# Minibinder designs against a Streptomyces helix-turn-helix transcriptional regulator

Target sequence: MPDRTSRWRRRKPDNSQTEPHSPTPDDHEFLQGLHDIRHLLSGEWTWDVLIALHAQPLLFTELRETIRSQDNTTGWPSRKHHHLQDNPLNRTLRRLQQGELITQSRSSVFPYRTTYELTRAARELLSAAAPLVVWTATHADLLDRARQRRKEDASD

Starting binder sequence: SAELWARIDRLEKELDRMYKEAVRHGMSVKPVEALQAELITADNNLEWAEKDGDEELIRRVEEYLTELEKKVERARKEMERANQ

Here is the predicted structure of the unmutated complex.
């Protein structure tokens, strides 16, 4: 029988110069990193905004129309809104600004228009997400089943 | 500036009602969406002004909101007449 005992080690006090290695699920920093990502990227429209801004900086209205022009169905029953409204978009942009994943610049004449742009950190985050997207392609049958079970639960 | 935030909140709710009314009656939502974008502009400018302590920008946002309130009231009346 394989030993399934898993231990979460206390972080030991040592130099910040630990050897470079991929953290594993046994490391405390792994779980903390997953929590950080969950909180940093919370919100229904977060990925839609990041992807829309990937191509170029956009004004609020351009960003709105870019997202609306895409098919926003996810196949998950939890997506409650198929048509992006202005207040959810503005809240998403504020959260991303607070997380330093976007920057704002303003026009030169009042009323100041806001242009949104991805930060370098956000571009790095999108690049870092690519292996997860590959995972979804590899596990398409798993995802189909999960979405179907969620639909059956929502119908009950 | 609690007053200005309260005015923005009231306009947001009014515009949301107007949006839903336009959809229900098969009217174009474009006029309402234009007003919603103006409100988001006011929202962003007020946030900027408060973060920077920019009292002149706060005053300009107040003037902008006053005009926006007039535009919303006119649009609401026009929509009501179209539905009679």
């Amino acid at each position: 029988m394989p030993d399934r005992t898993s231990r979460w080690r206390r972080r030991k006090p040592d130099n910040s110069q630990t050897e470079p290695h991929s953290p594993t699920p046994d490391d405390h920093e792994f779980l903390q990193g997953l929590h950080d990502i969950r909180h940093l990227l919370s919100g229904e429209w977060t990925w839609d905004v990041l992807i829309a801004l990937h191509a170029q900086p956009l004004l609020f209205t351009e960003l709105r129309e870019t997202i609306r022009s895409q098919d926003n169905t996810t196949g998950w029953p939890s997506r409650k809104h198929h048509h992006l409204q202005d207040n959810p978009l503005n809240r998403t942009l504020r959260r991303l600004q607070q997380g330093e994943l976007i920057t704002q610049s303003r026009s030169s004449v009042f009323p100041y228009r806001t242009t949104y742009e991805l930060t370098r950190a956000a571009r790095e985050l999108l690049s870092a997400a690519a292996p997860l997207v590959v995972w979804t392609a590899t596990h398409a049958d798993l995802l189909d089943r999960a979405r179907q079970r969620r639909k059956e639960d929502a119908s009950d | 500036s609690a007053e200005l935030w309260a005015r923005i909140d009231r306009l947001e709710k009014e515009l949301d009602r107007m949006y839903k009314e336009a959809v229900r009656h098969g009217m174009s939502v474009k006029p309402v969406e234009a007003l919603q974008a103006e409100l988001i502009t006011a929202d962003n400018n007020l946030e900027w002004a408060e973060k920077d302590g920019d009292e002149e920008l706060i005053r300009r946002v107040e003037e902008y909101l006053t005009e926006l309130e007039k535009k919303v009231e006119r649009a609401r009346k026009e929509m009501e007449r179209a539905n009679q």

All structures and binding changes described here were predicted by computation, and none was measured.

Design 1. With p.Tyr19Lys in helix 1 and p.Asn45Ile in helix 2, the binder's predicted grip was far looser, and the parent sequence stayed. Tyr19 had hydrogen-bonded to target His83, while Asn45 had rested against target Tyr112 and hydrogen-bonded to its backbone, a bond isoleucine's side chain cannot make. The variant could not be placed reliably, and either replacement may have been responsible.

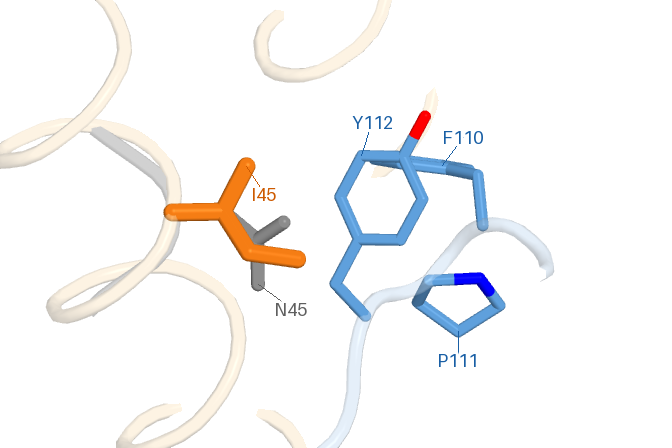
Binder p.Asn45Ile laid onto the parent's pose near target Phe110, Pro111 and Tyr112, with the old side chain gray, the new one orange and target residues blue. Only one of the repeated predictions is pictured each time, with dashes for its possible hydrogen bonds; a bond that most other predictions lack is treated as absent in the text.

Design 2. Against the parent sequence, the helix 2 variant p.Ile40Val, p.Thr41Arg and p.Glu47Asp roughly tied on predicted affinity and was not kept. The smaller Val40 still touched target Phe60 and Asn90 but no longer Asp86. Arg41 kept threonine's contact with target Pro111 and added one with the like-charged Arg113. Asp47 lay against target Arg94 without glutamate's salt bridge, while the backbone of binder Asp43 gained a hydrogen bond to that arginine. Gains and losses may have cancelled.

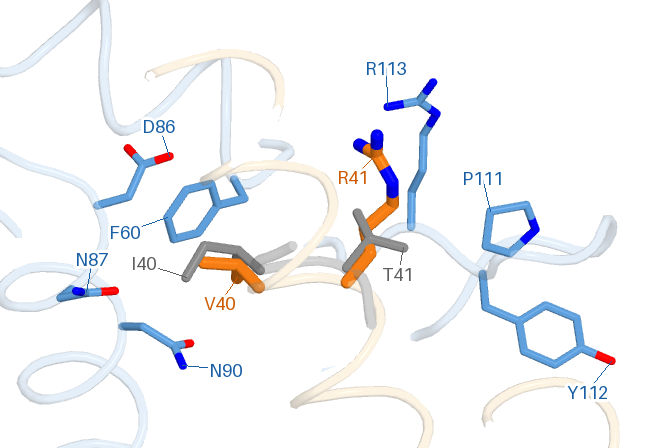
Binder p.Ile40Val and p.Thr41Arg with target Phe60, Asp86, Asn90, Pro111 and Arg113.

Design 3. Predicted binding after p.Glu12Ser, p.Asp43Phe and p.Tyr64Phe, in helices 1, 2 and 3 respectively, was about the same, so the parent sequence stood. Ser12 retained the hydrogen bond to target Asn87 but not glutamate's packing there. Phe43 traded a salt bridge with target Arg94 for packing against Asn90 and Arg94. Phe64 met target Phe110 and Pro111 as tyrosine had, suggesting that the hydroxyl mattered little.

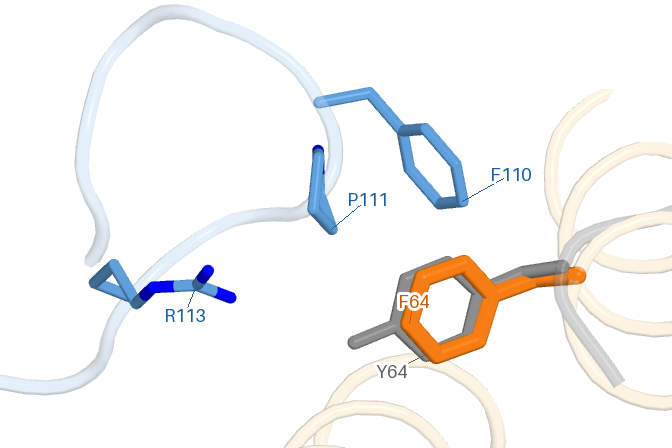
Binder p.Tyr64Phe with target Phe110, Pro111 and Arg113.

Design 4. The p.Arg60Lys variant, altered in helix 3, roughly kept its predicted affinity and was not adopted. Both long, positive side chains lay against target Phe110, which binder Asn45 now also touched. Lysine apparently served as well as arginine beside this ring.

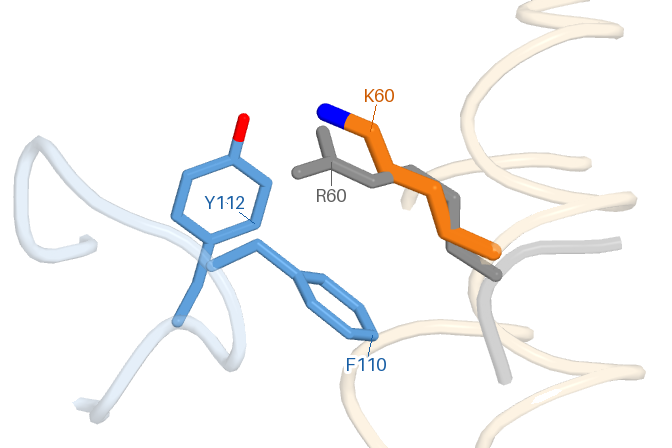
Binder p.Arg60Lys with target Phe110 and Tyr112.

Design 5. With p.Glu33Lys and p.Gln36Phe in helix 2 and p.Arg60Leu in helix 3, modelled affinity probably sank below that of the parent sequence, which was retained. Glu33 had formed a salt bridge with target Arg68, despite the nearby Glu65. Gln36 had grazed target Asp86, and Arg60 had leaned on target Phe110. No dependable pose emerged. Reversing the charge facing Arg68 was a plausible cause, though it was not isolated.

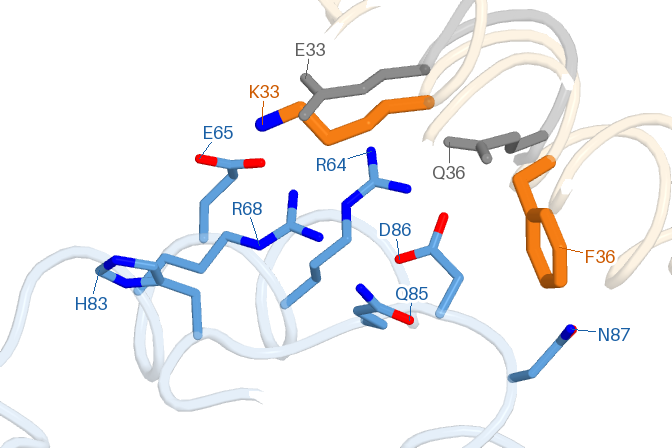
Binder p.Glu33Lys and p.Gln36Phe with target Glu65, Arg68 and Asp86.

Design 6. The p.Lys51Ala variant's predicted grip was essentially no tighter or looser, and the parent sequence was unchanged. Neither side chain at this helix 2 position made lasting contact with the target.

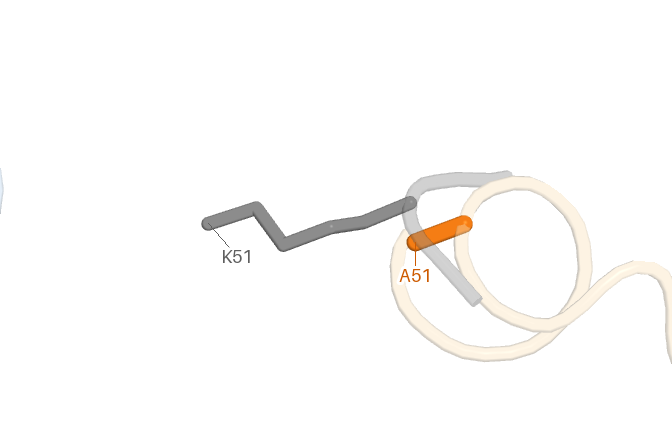
Binder p.Lys51Ala, with no target residue close enough to draw.

Design 7. Against the parent sequence, the p.Ala37Val variant won by a wide margin on predicted affinity and became the new parent. In helix 2, alanine had only brushed target Thr61, Arg64 and Asp86, whereas valine packed against Phe60 and Thr61. Its two extra methyl groups probably filled spare room beside the aromatic ring and buried more nonpolar surface.

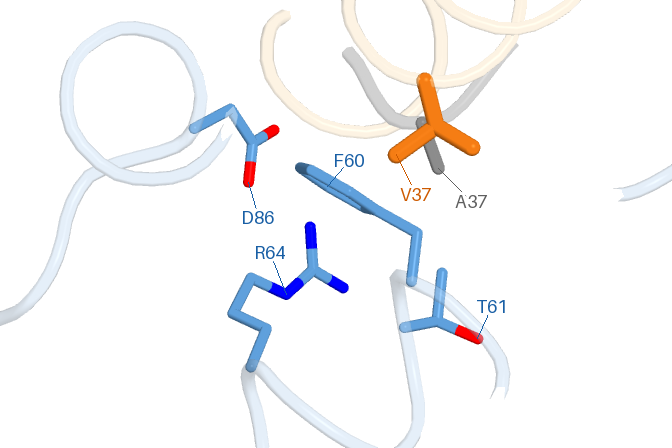
Binder p.Ala37Val with target Phe60, Thr61, Arg64 and Asp86.

Design 8. Binding after p.Asp43Met and p.Glu47Asp, both in helix 2, was predicted to be stronger, and both were carried forward. Met43 gave up aspartate's salt bridge with target Arg94 and only skimmed Asn90 and Arg94, while the shortened Asp47 kept its own bridge to Arg94. One acidic partner was apparently enough for that arginine, but the contacts did not explain the gain.

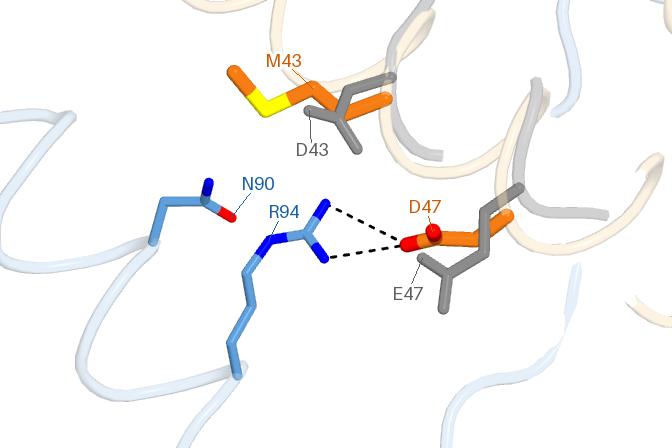
Binder p.Asp43Met and p.Glu47Asp with target Asn90 and Arg94.

Design 9. The p.Glu33Ile variant lost much of its predicted affinity and was dropped. Isoleucine could not replace the salt bridge from helix 2 to target Arg68, and the complex had no trustworthy pose. As the only replacement, it suggested that this charge pair helped anchor the binder.

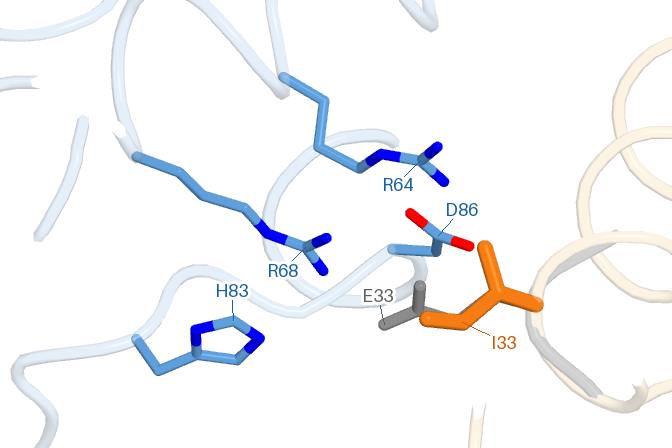
Binder p.Glu33Ile laid onto the parent's pose near target Arg64, Arg68, His83 and Asp86.

Design 10. With p.Tyr19Ile, p.Glu33Asn and p.Arg60Tyr, one in each helix, computed affinity probably fell far below that of the parent sequence, which stayed. In the parent, Tyr19 had rested on target Gln85, Glu33 had paired with target Arg68, and Arg60 had touched target Phe110. The variant's placement was uncertain. Asparagine is polar but uncharged, so the result again fitted a need for an acid at 33, although the other replacements may have contributed.

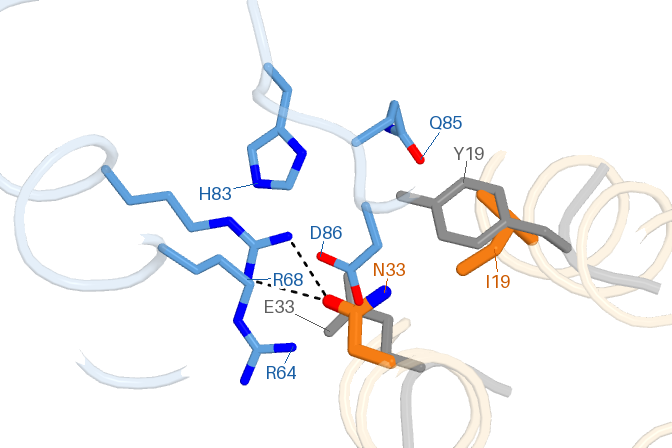
Binder p.Glu33Asn and p.Tyr19Ile with target Arg68, His83 and Gln85.

Design 11. With p.Tyr19Thr in helix 1 and p.Gln36His in helix 2, the predicted grip was much looser, and neither was kept. The short Thr19 lost tyrosine's contact with target Gln85. His36 lay against target Asp86, as glutamine had, and added a hydrogen bond to Asn87, but binder Asn44 lost one to target Arg94. Removing the tyrosine ring may have cost more than the new bond supplied.

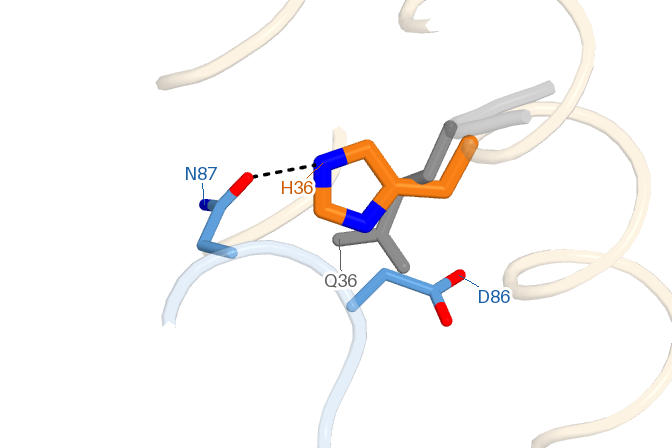
Binder p.Gln36His with target Asp86 and Asn87.

Design 12. The helix 2 variant p.Gln36Thr, p.Leu39Asn and p.Trp48Tyr beat the parent sequence on predicted affinity and replaced it. Thr36 maintained contact with target Asp86, and position 39 had no stable contact before or after. Tyr48 kept tryptophan's packing on target Arg106 and Tyr112, and hydrogen-bonded to Thr114 where tryptophan had only packed. Elsewhere, binder Asn45 gained contact with target Phe110, Thr41 left target Pro111, Asn44 lost its bond to target Arg94, and Glu33 neared the like-charged target Asp86. The Tyr48 bond plausibly helped, but no replacement was tested alone.

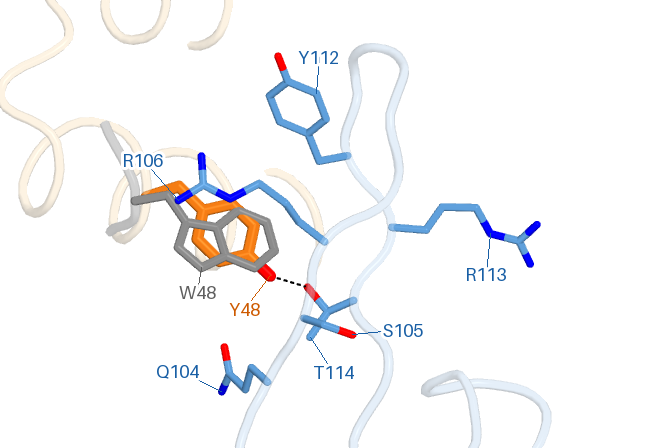
Binder p.Trp48Tyr with target Arg106, Tyr112 and Thr114.

Design 13. Predicted binding after p.Met43Tyr in helix 2 was weaker, so methionine stayed. Both side chains packed against target Arg94, but with tyrosine, binder Asp47 lost its salt bridge to that arginine. The ring may have disturbed what was now Arg94's only bridge. Phenylalanine had been tolerated here in design 3, alongside the longer Glu47 and other replacements.

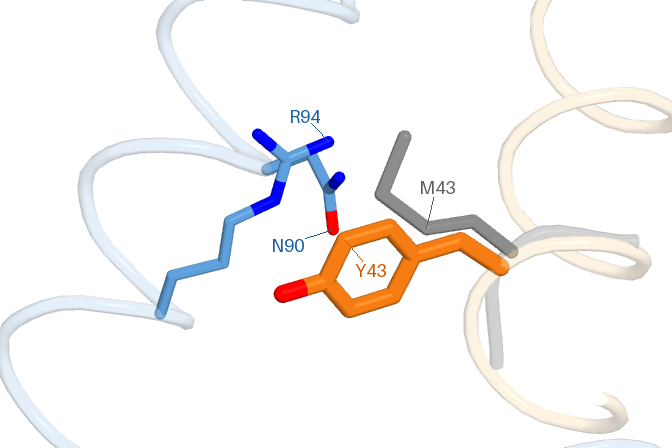
Binder p.Met43Tyr with target Asn90 and Arg94.

Design 14. The p.Met27Leu variant held about the same predicted affinity and was not taken forward. This binder loop position had no persistent target contact with either hydrophobic side chain.

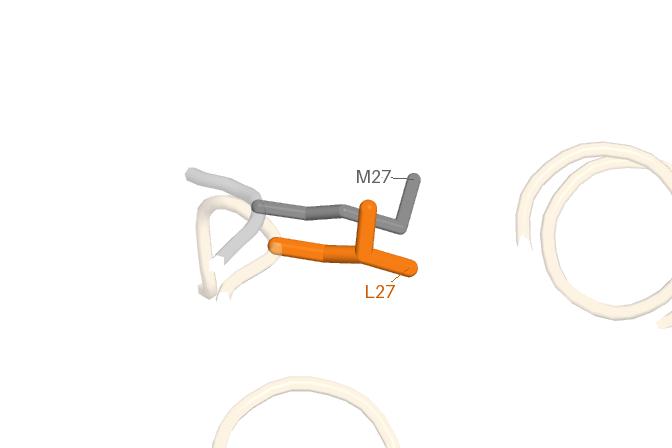
Binder p.Met27Leu, with no target residue within drawing range.

Design 15. With p.Tyr19Pro in helix 1 and p.Ile40Tyr and p.Tyr48His in helix 2, predicted affinity probably dropped far below that of the parent sequence, which was retained. Pro19 lost contact with target Gln85 and may have distorted its helix. Tyr40 kept isoleucine's packing on target Phe60, Asp86 and Asn90 and added a hydrogen bond to the Asp86 backbone. His48 stayed against target Arg106 but exchanged Tyr112 and Thr114 for a hydrogen bond to Gln104. Binder Glu12, Met43 and Asn45 also lost packing on target Asn87, Arg94 and Phe110, respectively. These scattered losses apparently outweighed the new bonds.

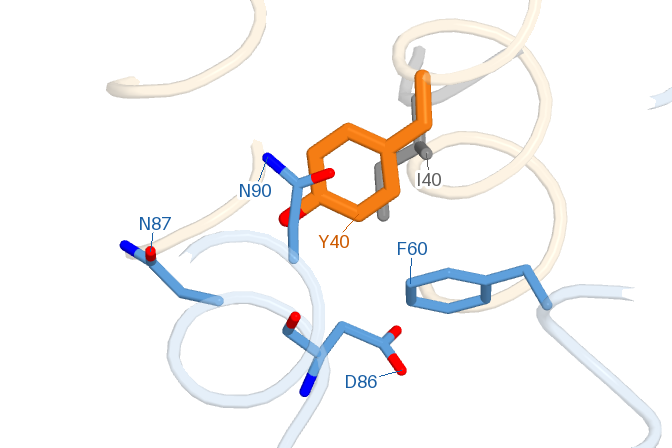
Binder p.Ile40Tyr with target Phe60, Asp86, Asn87 and Asn90.

Design 16. With p.Asn45Tyr and p.Tyr48Asp in helix 2, the modelled grip was far looser, and the parent sequence remained. Tyr45 packed on target Arg106 and Tyr112 and hydrogen-bonded to Ser107, but lacked asparagine's Phe110 contact and bond to the Tyr112 backbone. Asp48 formed a salt bridge with target Arg106 while abandoning Tyr112 and Thr114, and binder Asp52 lost its own bridge to Arg106. Binder Asn44 regained a hydrogen bond to target Arg94 but lost those to Thr114 and Tyr116. The new bridge thus seemed only to displace an existing one, while the surrounding hydrogen bonds came apart.

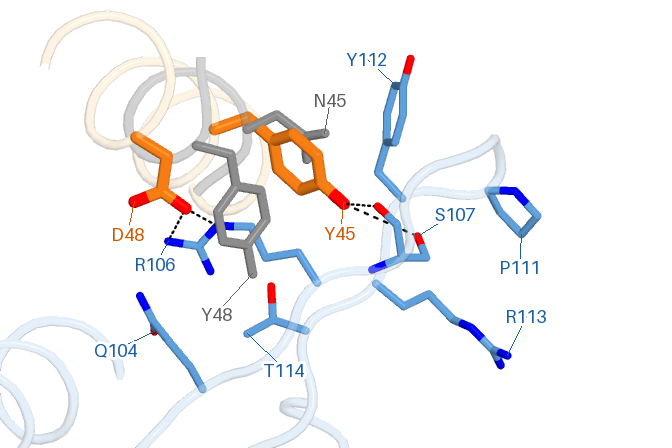
Binder p.Asn45Tyr and p.Tyr48Asp with target Arg106, Ser107, Tyr112 and Thr114.

Design 12 was the best overall, with a confidently modelled interface and far stronger predicted binding than the start. It carried p.Gln36Thr, p.Ala37Val, p.Leu39Asn, p.Asp43Met, p.Glu47Asp and p.Trp48Tyr.

Final binder sequence: SAELWARIDRLEKELDRMYKEAVRHGMSVKPVEALTVENITAMNNLDYAEKDGDEELIRRVEEYLTELEKKVERARKEMERANQ

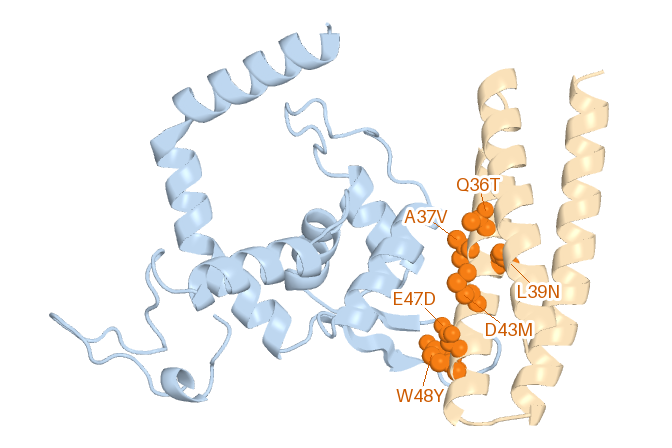
The final complex, with the target pale blue, the binder pale orange and side chains that differ from the start as orange spheres.

The predictions favored a binder whose helix 2 carried most of the interface. Nonpolar Val37 and Ile40 covered target Phe60, with valine giving the clearest single gain. Acids at binder positions 33, 47 and 52 paired with target Arg68, Arg94 and Arg106, and flexible Met43 was preferred to tyrosine beside Asp47. Binder Asn44, Asn45 and Tyr48 supplied hydrogen bonds to target Thr114, Tyr116 and the Tyr112 backbone. From helix 3, Leu57, a long basic residue at 60 and an aromatic ring at 64 lay against the target's Phe110–Tyr112 loop. From helix 1, Glu12, Asp16 and Tyr19 met target Arg91, Asn87 and Gln85.

The predictions argued against removing the charge at binder position 33. They also disfavored replacing Tyr19 or Asn45, or putting histidine or aspartate at 48, although these were only tried in combination. New polar bonds did not rescue designs that lost established contacts, and replacements at the noncontacting positions 27 and 51 made little difference.